# Nanobody swaps on a helical face of mimivirus acetyltransferase L280

The surface this nanobody covers is mostly helical. The target's N-terminal helix lies beside helices from further along the chain, forming a patch where aliphatic and aromatic side chains mix with a glutamate, a histidine and lysines. The target is L280, an uncharacterized acetyltransferase from Acanthamoeba polyphaga mimivirus.

Target sequence: MTNITVLEQLMQSFLSEYTFSNRDYFQIKSEPPKFDPDIILSKTFQNKYGICMDLNYAFSHVLKKHGFNCYLVKAFEKKSDGQFYDIYHLTIIVIINGCKYLADVGFGKYFSKPVILKNGVTVDKIRVEVPNMKNNENIYNILSHNKFIVQIKDSPLLSISDINDNYQNFFKAGPYDLPLCRKPYDRIYDQKVGDYIIPQKVEK

Starting nanobody (VHH): QLQLVESGGGLVQAGGSMRLSCAASGSISKYSMGWHRQAPGKQRELVAAILFGLTSYDDSVKGRFTISRDNTKNTVYLQMNSLKVEDTAVYYCARSRILDPDYDYWGQGTQVTVSS

Modelled complex:
């Protein structure tokens, strides 16, 4: 197997076992939680659910355990007026043989395979566009079915303090700031369906 | 309960070669497998790991040791070449779920002694 094939299998396994869930947002009482790496990793590996920061941070450690070169970067959404805004999304860039790949297991939608970050390339209906090729700013626009999903800014060295600020800002956001703050949203990838599904009810 | 049984250890002279085997009582095809070693008075350390076809090695053994697996026989191998006295240790086979941070099933170990 090639390194990219192993990355794809790791993504498929993770997406099929871990649930994207914003439930902790609706359970906080007064203080936004802190991003403590040891606690976040322990909770995420044990409970097998989380938001983008929990899932992508945990998955980046799985990748590093297996010898992949990877790092976390921020992604932004685009408003209808064309302006970008922070949704507090962190995602993973993986470097294989000098090529950069998007390996997002924490978005809860769209992504199921590594996506090579090259202008004009499409992988499984995910298309990459590089805006303003002259500037070469390591900015990637990600589209699905020709709809804009996120803009990734390749700024690889986020400190733990940066991640903590991002984490706390998500939990401080209100329902008018972010759609994920409006109601519970749970999704898991089902390999047989080939898409994200609502996890089946377990209790009562 | 999964069992891992190492074999193939023994005494070998420096510069020599040895092949270790790890037989599993169940399937290993969907797991990360690793060889660890523990020298007297030292902590157990990861020597080599294999996940599907992806292999990784401790710097001290790169180019000398090769990990491989046969999923039809549920067996993992460690080919050790150009052996050094400092390779003397008990060698353990271990298994981990591919998404877990740590190995959770361990063999009883096999002694490798490299004499000068």
């Amino acid at each position: 197997m090639t390194n990219i094939t192993v990355l794809e299998q790791l993504m498929q396994s993770f997406l099929s076992e871990y649930t994207f869930s914003n439930r902790d947002y609706f359970q906080i009482k007064s203080e936004p939680p802190k991003f403590d790496p040891d606690i976040i990793l322990s909770k995420t590996f044990q409970n097998k659910y989380g938001i983008c920061m929990d899932l992508n941070y945990a998955f980046s450690h799985v990748l590093k355990k297996h010898g992949f070169n990877c790092y976390l970067v921020k992604a932004f959404e685009k408003k209808s007026d064309g302006q970008f805004y922070d949704i507090y999304h962190l995602t993973i860039i993986v470097i294989i043989n000098g090529c950069k790949y998007l390996a997002d297991v924490g978005f809860g939608k769209y992504f199921s395979k590594p996506v090579i970050l090259k202008n004009g390339v499409t992988v499984d209906k995910i298309r990459v566009e590089v805006p303003n090729m002259k500037n070469n700013e390591n900015i990637y626009n990600i589209l699905s079915h020709n709809k804009f999903i996120v803009q990734i800014k390749d700024s690889p060295l986020l400190s733990i303090s940066d991640i903590n600020d991002n984490y706390q800002n998500f939990f401080k956001a209100g329902p008018y700031d972010l759609p994920l703050c409006r109601k519970p949203y749970d999704r898991i990838y089902d390999q047989k369906v080939g898409d994200y599904i609502i996890p089946q009810k377990v209790e009562k | 309960q999964l069992q891992l049984v190492e074999s193939g250890g023994g005494l070998v002279q420096a510069g020599g070669s040895m092949r270790l085997s790890c037989a599993a009582s169940g399937s290993i095809s969907k797991y990360s497998m690793g060889w660890h070693r523990q020298a007297p008075g030292k902590q157990r350390e990861l020597v080599a790991a294999i996940l599907f076809g992806l292999t990784s090695y401790d710097d001290s053994v790169k180019g000398r040791f090769t990990i491989s697996r046969d999923n039809t026989k549920n067996t993992v191998y460690l080919q050790m070449n150009s052996l050094k006295v400092e390779d003397t240790a008990v060698y353990y086979c271990a298994r981990s779920r591919i998404l877990d941070p740590d190995y959770d099933y361990w063999g009883q170990g096999t002694q490798v002694t490299v004499s000068s």

All structures and outcomes here are computed rather than measured, with each swap judged by how a structure prediction model scores the interface. Numbering runs sequentially along each chain and follows no antibody scheme.

At the start, the binder's CDR2 loop rests L51 against target L10 and H66, F52 against target M1, and L54 against target V6 and F68. In CDR3, I98 meets target L10, L99 lies across target S13, F14 and E17, and P101 touches target F45. Binder R97 forms a salt bridge with target E17, while hydrogen bonds link binder S96 and the D100 backbone to target K65, and the I98 backbone to target H66.

Each round builds on the best design so far and is compared with it. Swaps always refer to the binder.

## Round 1: L51W, L99W and P101L

Together, L51W, L99W and P101L are predicted to destabilize the complex severely. The model no longer places the nanobody reliably, so its new contacts cannot be trusted. Both replaced leucines lay against target helices, where bulky tryptophan rings may not fit, but no single swap can be blamed. The starting design stays.

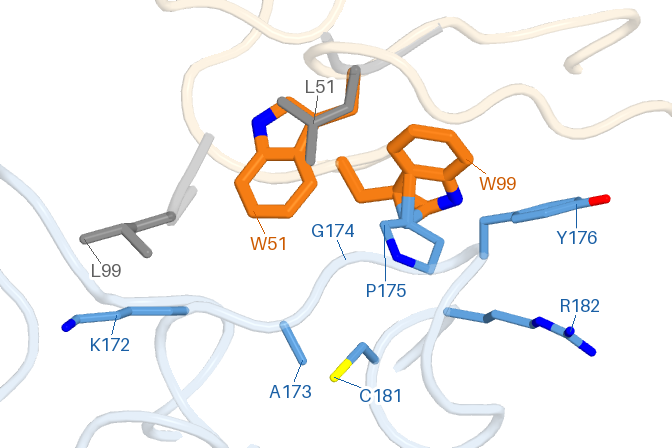
L99W and L51W near target residues including K172, Y176 and R182, with the old binder laid onto the new pose, old side chains in gray, new ones in orange and target residues in blue. Dashes in these pictures mark polar contacts in a single prediction; the text counts only contacts that most of the models share.

## Round 2: R97K

R97K, in CDR3, is inferior by the score. Arginine pairs with target E17 despite the nearby positive charge of target K48, whereas lysine finds no lasting partner. Other contacts shift too: binder F52 moves from target M1 to V6 and L10, and binder S96 loses its hydrogen bond to target K65. Charge alone seems insufficient, perhaps because lysine lacks arginine's reach and broad hydrogen-bonding tip. R97 stays.

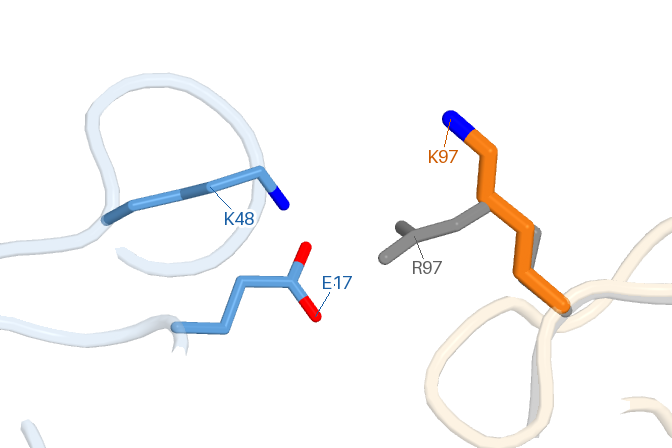
R97K with target E17 and K48.

## Round 3: L54R and P101L

Pairing L54R in CDR2 with P101L in CDR3 is predicted to be damaging. Locally, both swaps add contacts. R54 stays against target V6 and F68 while hydrogen bonding to target N3 and the backbone of H66 and G67, and L101 reaches beyond target F45 to H61 and K65.

Elsewhere, however, binder R97 loses its salt bridge to target E17, and binder I98 comes away from target L10. Those losses may outweigh the gains. The pair is dropped.

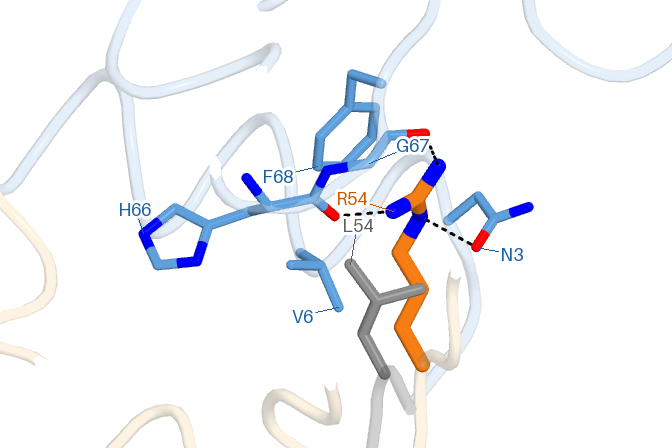
L54R among target N3, V6, H66, G67 and F68.

## Round 4: L51A, F52L and P101L

The combination of L51A, F52L and P101L is predicted to stabilize the complex greatly. In CDR2, the small A51 gives up target L10 and only grazes H66. Next door, L52 settles against V6 and L10 on the target's first helix, where phenylalanine had touched only M1. In CDR3, L101 spans target F45, H61, V62 and K65, a much broader patch than proline covered.

Shrinking the CDR2 side chains plausibly lets both loops sit better, although this round cannot divide the credit. All three swaps enter the new best design so far.

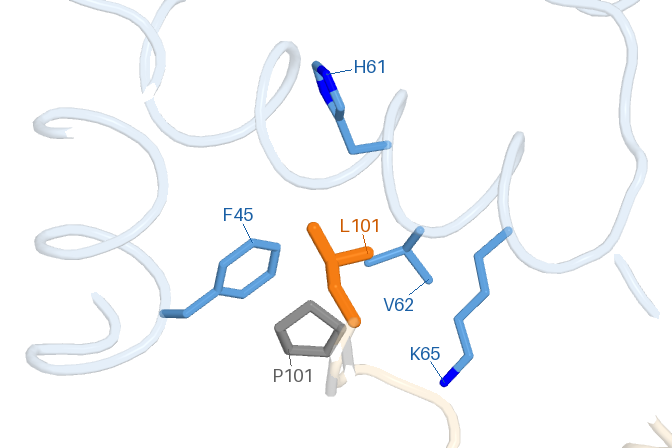
P101L with target F45, H61, V62 and K65.

## Round 5: L54R

On its own, L54R is predicted to be tolerated, leaving the score about level. Like leucine, arginine lies against target V6 and F68, as its hydrocarbon stem allows. It also hydrogen bonds to target N3 and the backbone of H66 and G67. Those bonds may merely repay the cost of pulling water away from a charged group. L54 stays.

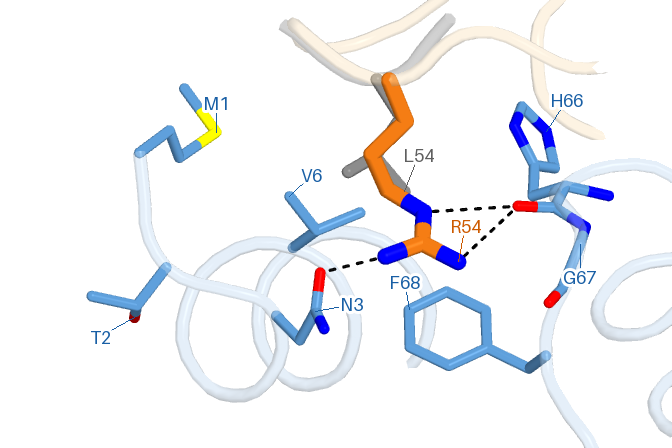
L54R beside target residues including N3, V6, H66, G67 and F68.

## Round 6: L52F, S96A and I98V

With L52F, S96A and I98V, the design is inferior by the score. F52 retains target V6 and L10 and spreads to M1 and Q9. V98 keeps both its contact with target L10 and its backbone hydrogen bond to target H66. A96, lacking a hydroxyl, loses the hydrogen bond to target K65, and binder L101 slips off target V62. Either loss could matter, and the wider aromatic footprint does not rescue the set. None of the swaps is kept.

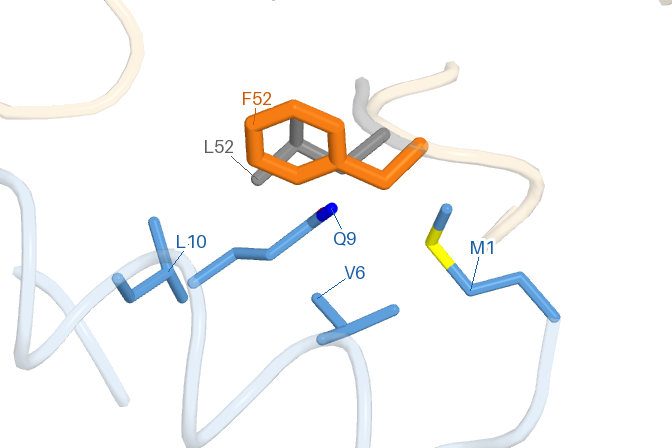
L52F with target M1, V6, Q9 and L10.

## Round 7: L101T

The single swap L101T is predicted to destabilize the complex. Threonine still meets target F45, H61 and V62 but no longer reaches K65, while binder L54 picks up target N3. Being shorter and more polar, threonine probably covers this largely nonpolar patch less well. Even a target lysine offers hydrophobic surface along its stem, which leucine may be using. L101 stays.

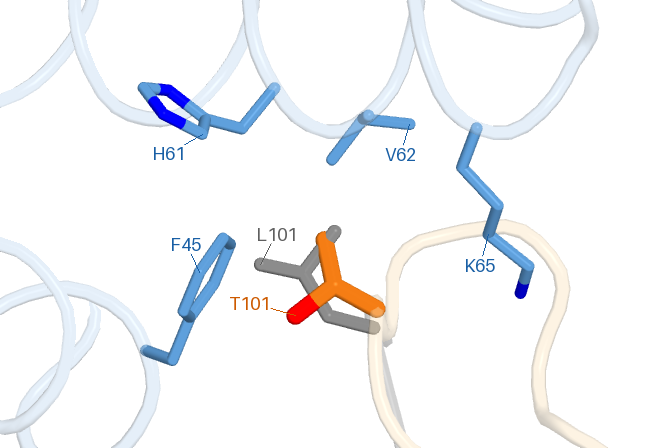
L101T with target F45, H61, V62 and K65.

## Round 8: S96G, I98L and L101T

Changing CDR3 with S96G, I98L and L101T is predicted to be highly damaging. G96 cannot make serine's hydrogen bond to target K65. L98 keeps its backbone bond to target H66 but leaves target L10, and T101 covers only target F45 and H61. Binder Y103 gains a contact with target K65.

The drop is larger than for L101T alone, so one or both of the other swaps appear to add harm. Glycine may loosen the loop, and leucine's different branching may fit poorly. All three are discarded.

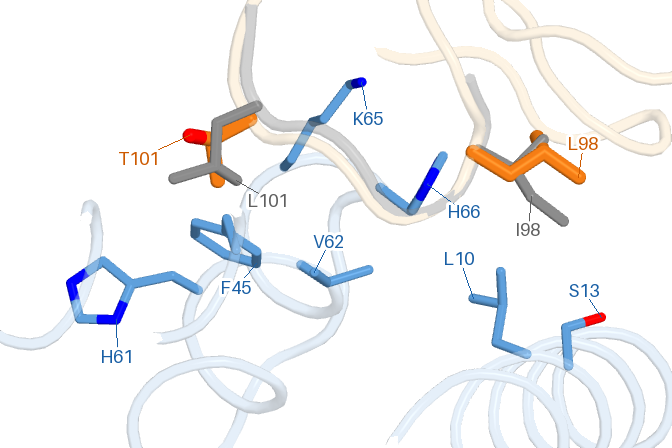
L101T and I98L with target L10, S13, F45, H61, V62, K65 and H66.

## Round 9: R97F

By the score, R97F is far inferior. The salt bridge to target E17 disappears, leaving position 97 with a backbone hydrogen bond to target K65. Its neighbours suffer as well: binder L99 loses target E17, and binder L101 loses target K65. Together with the lysine result, this suggests that arginine's pairing with the glutamate helps hold CDR3 in place. R97 is retained.

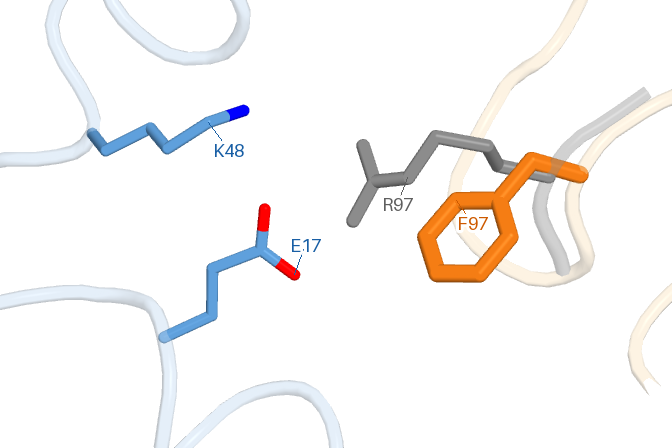
R97F with target E17 and K48.

## Round 10: L54R and S56N

L54R with S56N, both in CDR2, is predicted to be roughly neutral. R54 again preserves leucine's contacts with target V6 and F68 and adds hydrogen bonds to target N3 and the H66 and G67 backbone. N56 just brushes target K65, where serine had no regular partner, and binder L52 gains target M1. Once more, extra hydrogen bonds bring no clear predicted benefit, and the best design so far is unchanged.

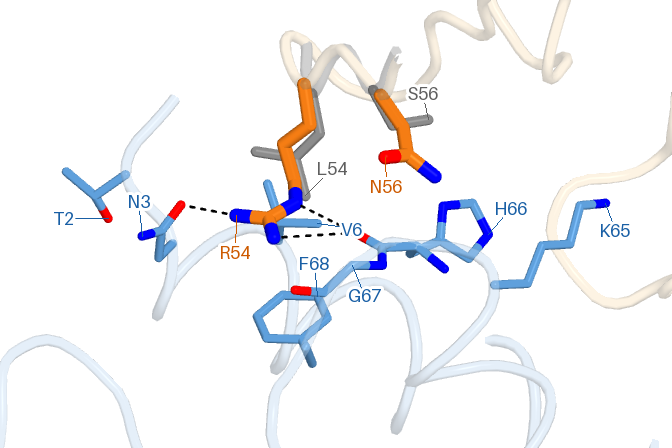
L54R and S56N near target residues including N3, V6, K65, H66, G67 and F68.

## Round 11: A51L, L54R and L101I

Making A51L, L54R and L101I together is predicted to destabilize the complex. The restored L51 presses against target L10 and H66, while binder L52 leaves target L10 and picks up M1 and Q9. The adjacent leucines may be competing for the same spot.

R54 makes its familiar hydrogen bonds but loses target V6. I101, branched close to the backbone like threonine, misses target K65. With several plausible causes, no one swap takes the blame, and the set is rejected.

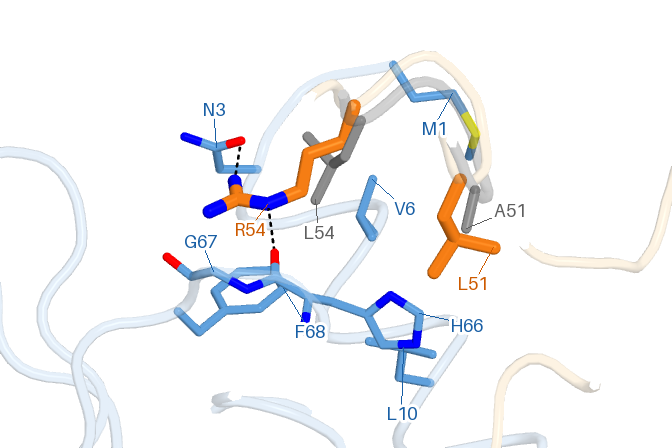
L54R and A51L with target M1, N3, V6, L10, H66, G67 and F68.

## Round 12: L52F, L54R and L101I

The variant carrying L52F, L54R and L101I is inferior by the score. F52 extends from target V6 and L10 to M1, Q9 and H66. R54 holds target V6 and F68 and bonds to N3 and the H66 backbone, while I101 again falls short of target K65. Since L54R was neutral alone, suspicion falls on the larger ring at 52, the altered branching at 101, or both. Nothing is carried forward.

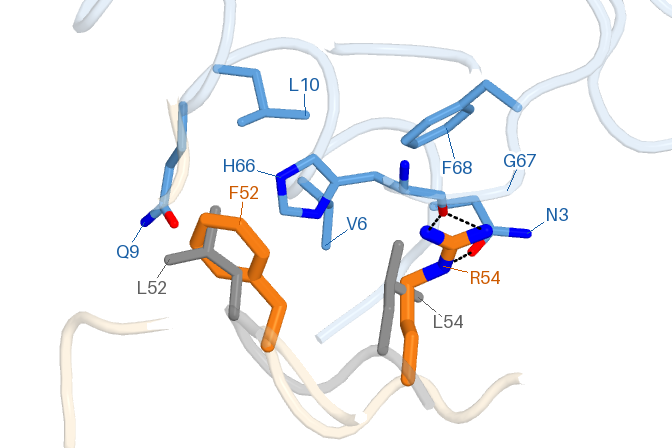
L52F and L54R with target N3, V6, Q9, L10, H66, G67 and F68.

## Round 13: S32T and S56N

S32T in CDR1 and S56N in CDR2 are jointly predicted to be slightly advantageous. Where serine grazed target K65, T32 lightly touches both K65 and H66. N56 now hydrogen bonds to the backbone of target H66, and the backbone of binder L101 gains a bond to target K65.

Asparagine's extra length may help, but it made no such bond alongside R54 in round 10, so its role seems to depend on its neighbours. Both swaps join the best design so far.

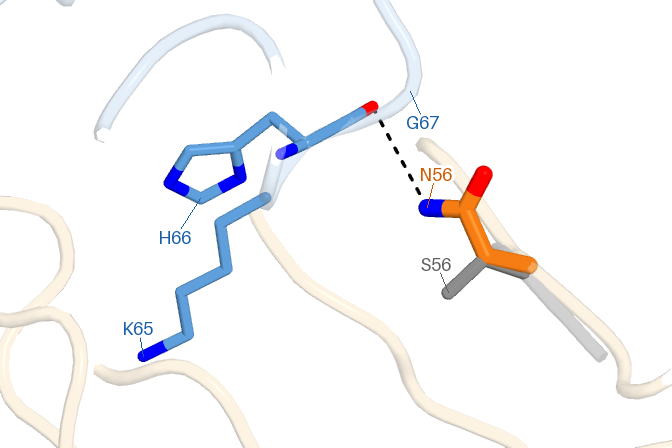
S56N with target K65, H66 and G67.

## Round 14: T55P

T55P, in CDR2, comes out slightly superior by the score. Neither threonine nor proline makes a lasting contact with the target, and binder N56 actually loses its bond to the backbone of target H66. The contacts do not explain the gain. Proline restricts the backbone and might favor a useful loop shape, but that is conjecture. P55 is kept.

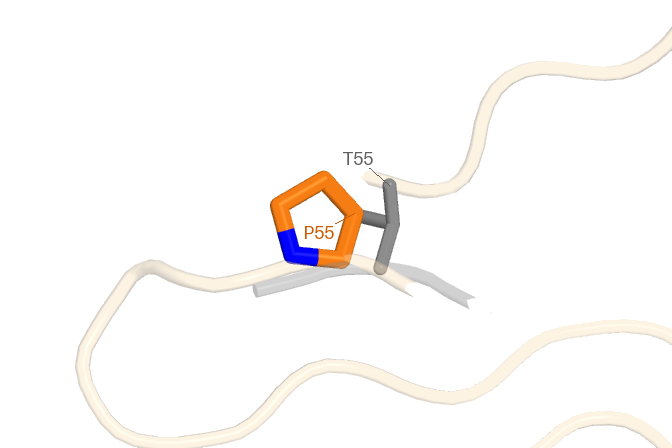
T55P, with no target residue close enough to be drawn.

## Round 15: T32S, L52F and L101I

Taken together, T32S, L52F and L101I are predicted to be damaging. S32 skims target K65 and H66 much as threonine does. F52 again adds target M1 and Q9, and I101 again loses target K65. Among other shifts, binder I98 trades its packing against target L10 for H66, and binder Y103 leaves target K65. The result echoes round 12, which shares the swaps at 52 and 101, without separating their effects. None of the three is kept.

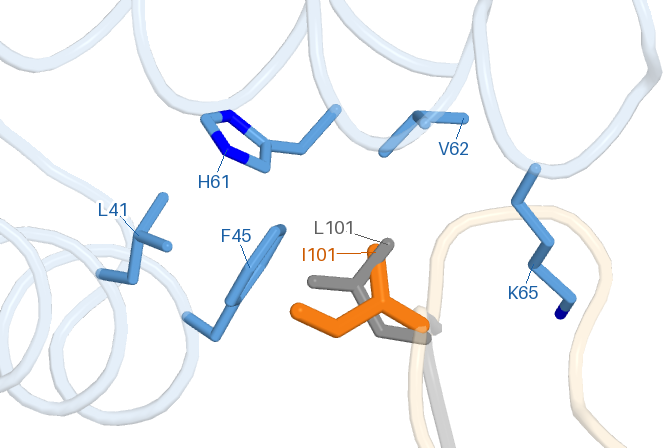
L101I with target L41, F45, H61, V62 and K65.

## The resulting design

The best design overall is the one from round 14, carrying S32T, L51A, F52L, T55P, S56N and P101L. It is far superior to the start by the score, and its interface is modelled with confidence.

Final sequence: QLQLVESGGGLVQAGGSMRLSCAASGSISKYTMGWHRQAPGKQRELVAAIALGLPNYDDSVKGRFTISRDNTKNTVYLQMNSLKVEDTAVYYCARSRILDLDYDYWGQGTQVTVSS

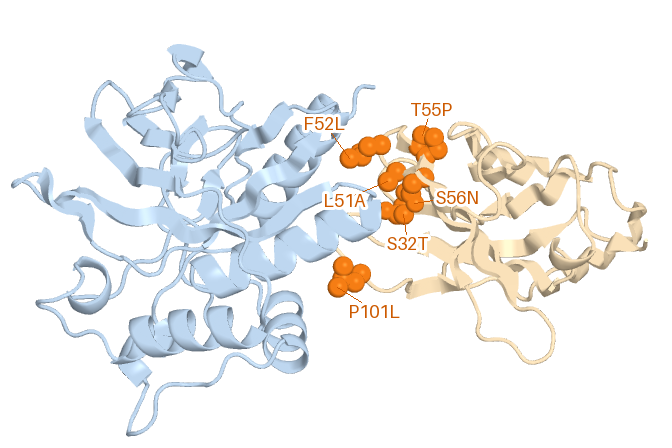
The whole final complex, with the target in pale blue, the binder in pale orange and side chains that differ from the start as orange spheres.

## What this target wants from a binder

In CDR3, the predictions most directly favor arginine at 97, paired with target E17, and leucine at 101, covering target F45, H61, V62 and K65. Between them, nonpolar I98 and L99 lie against the target's first helix. Binder S96 and the backbone at 98 and 100 supply hydrogen bonds to target K65 and H66, and binder Y103 rests against target K65, though none of these supporting positions was tested alone.

In CDR2, the predictions favor a small residue at 51 combined with leucine at 52, facing target V6 and L10. Position 54 accepts leucine or arginine, either of which can lie against target V6 and F68. Proline at 55, and N56 combined with T32 in CDR1, offer small refinements.

The predictions argue against lysine or phenylalanine at 97 and threonine at 101. With less certainty, because these came only in groups, they also disfavor tryptophan at 51 and 99, a return to phenylalanine at 52, isoleucine at 101, and replacing S96 and I98. On this surface, modelled binding seems to benefit more from well-fitted aliphatic side chains and an intact salt bridge than from added bulk or extra contacts.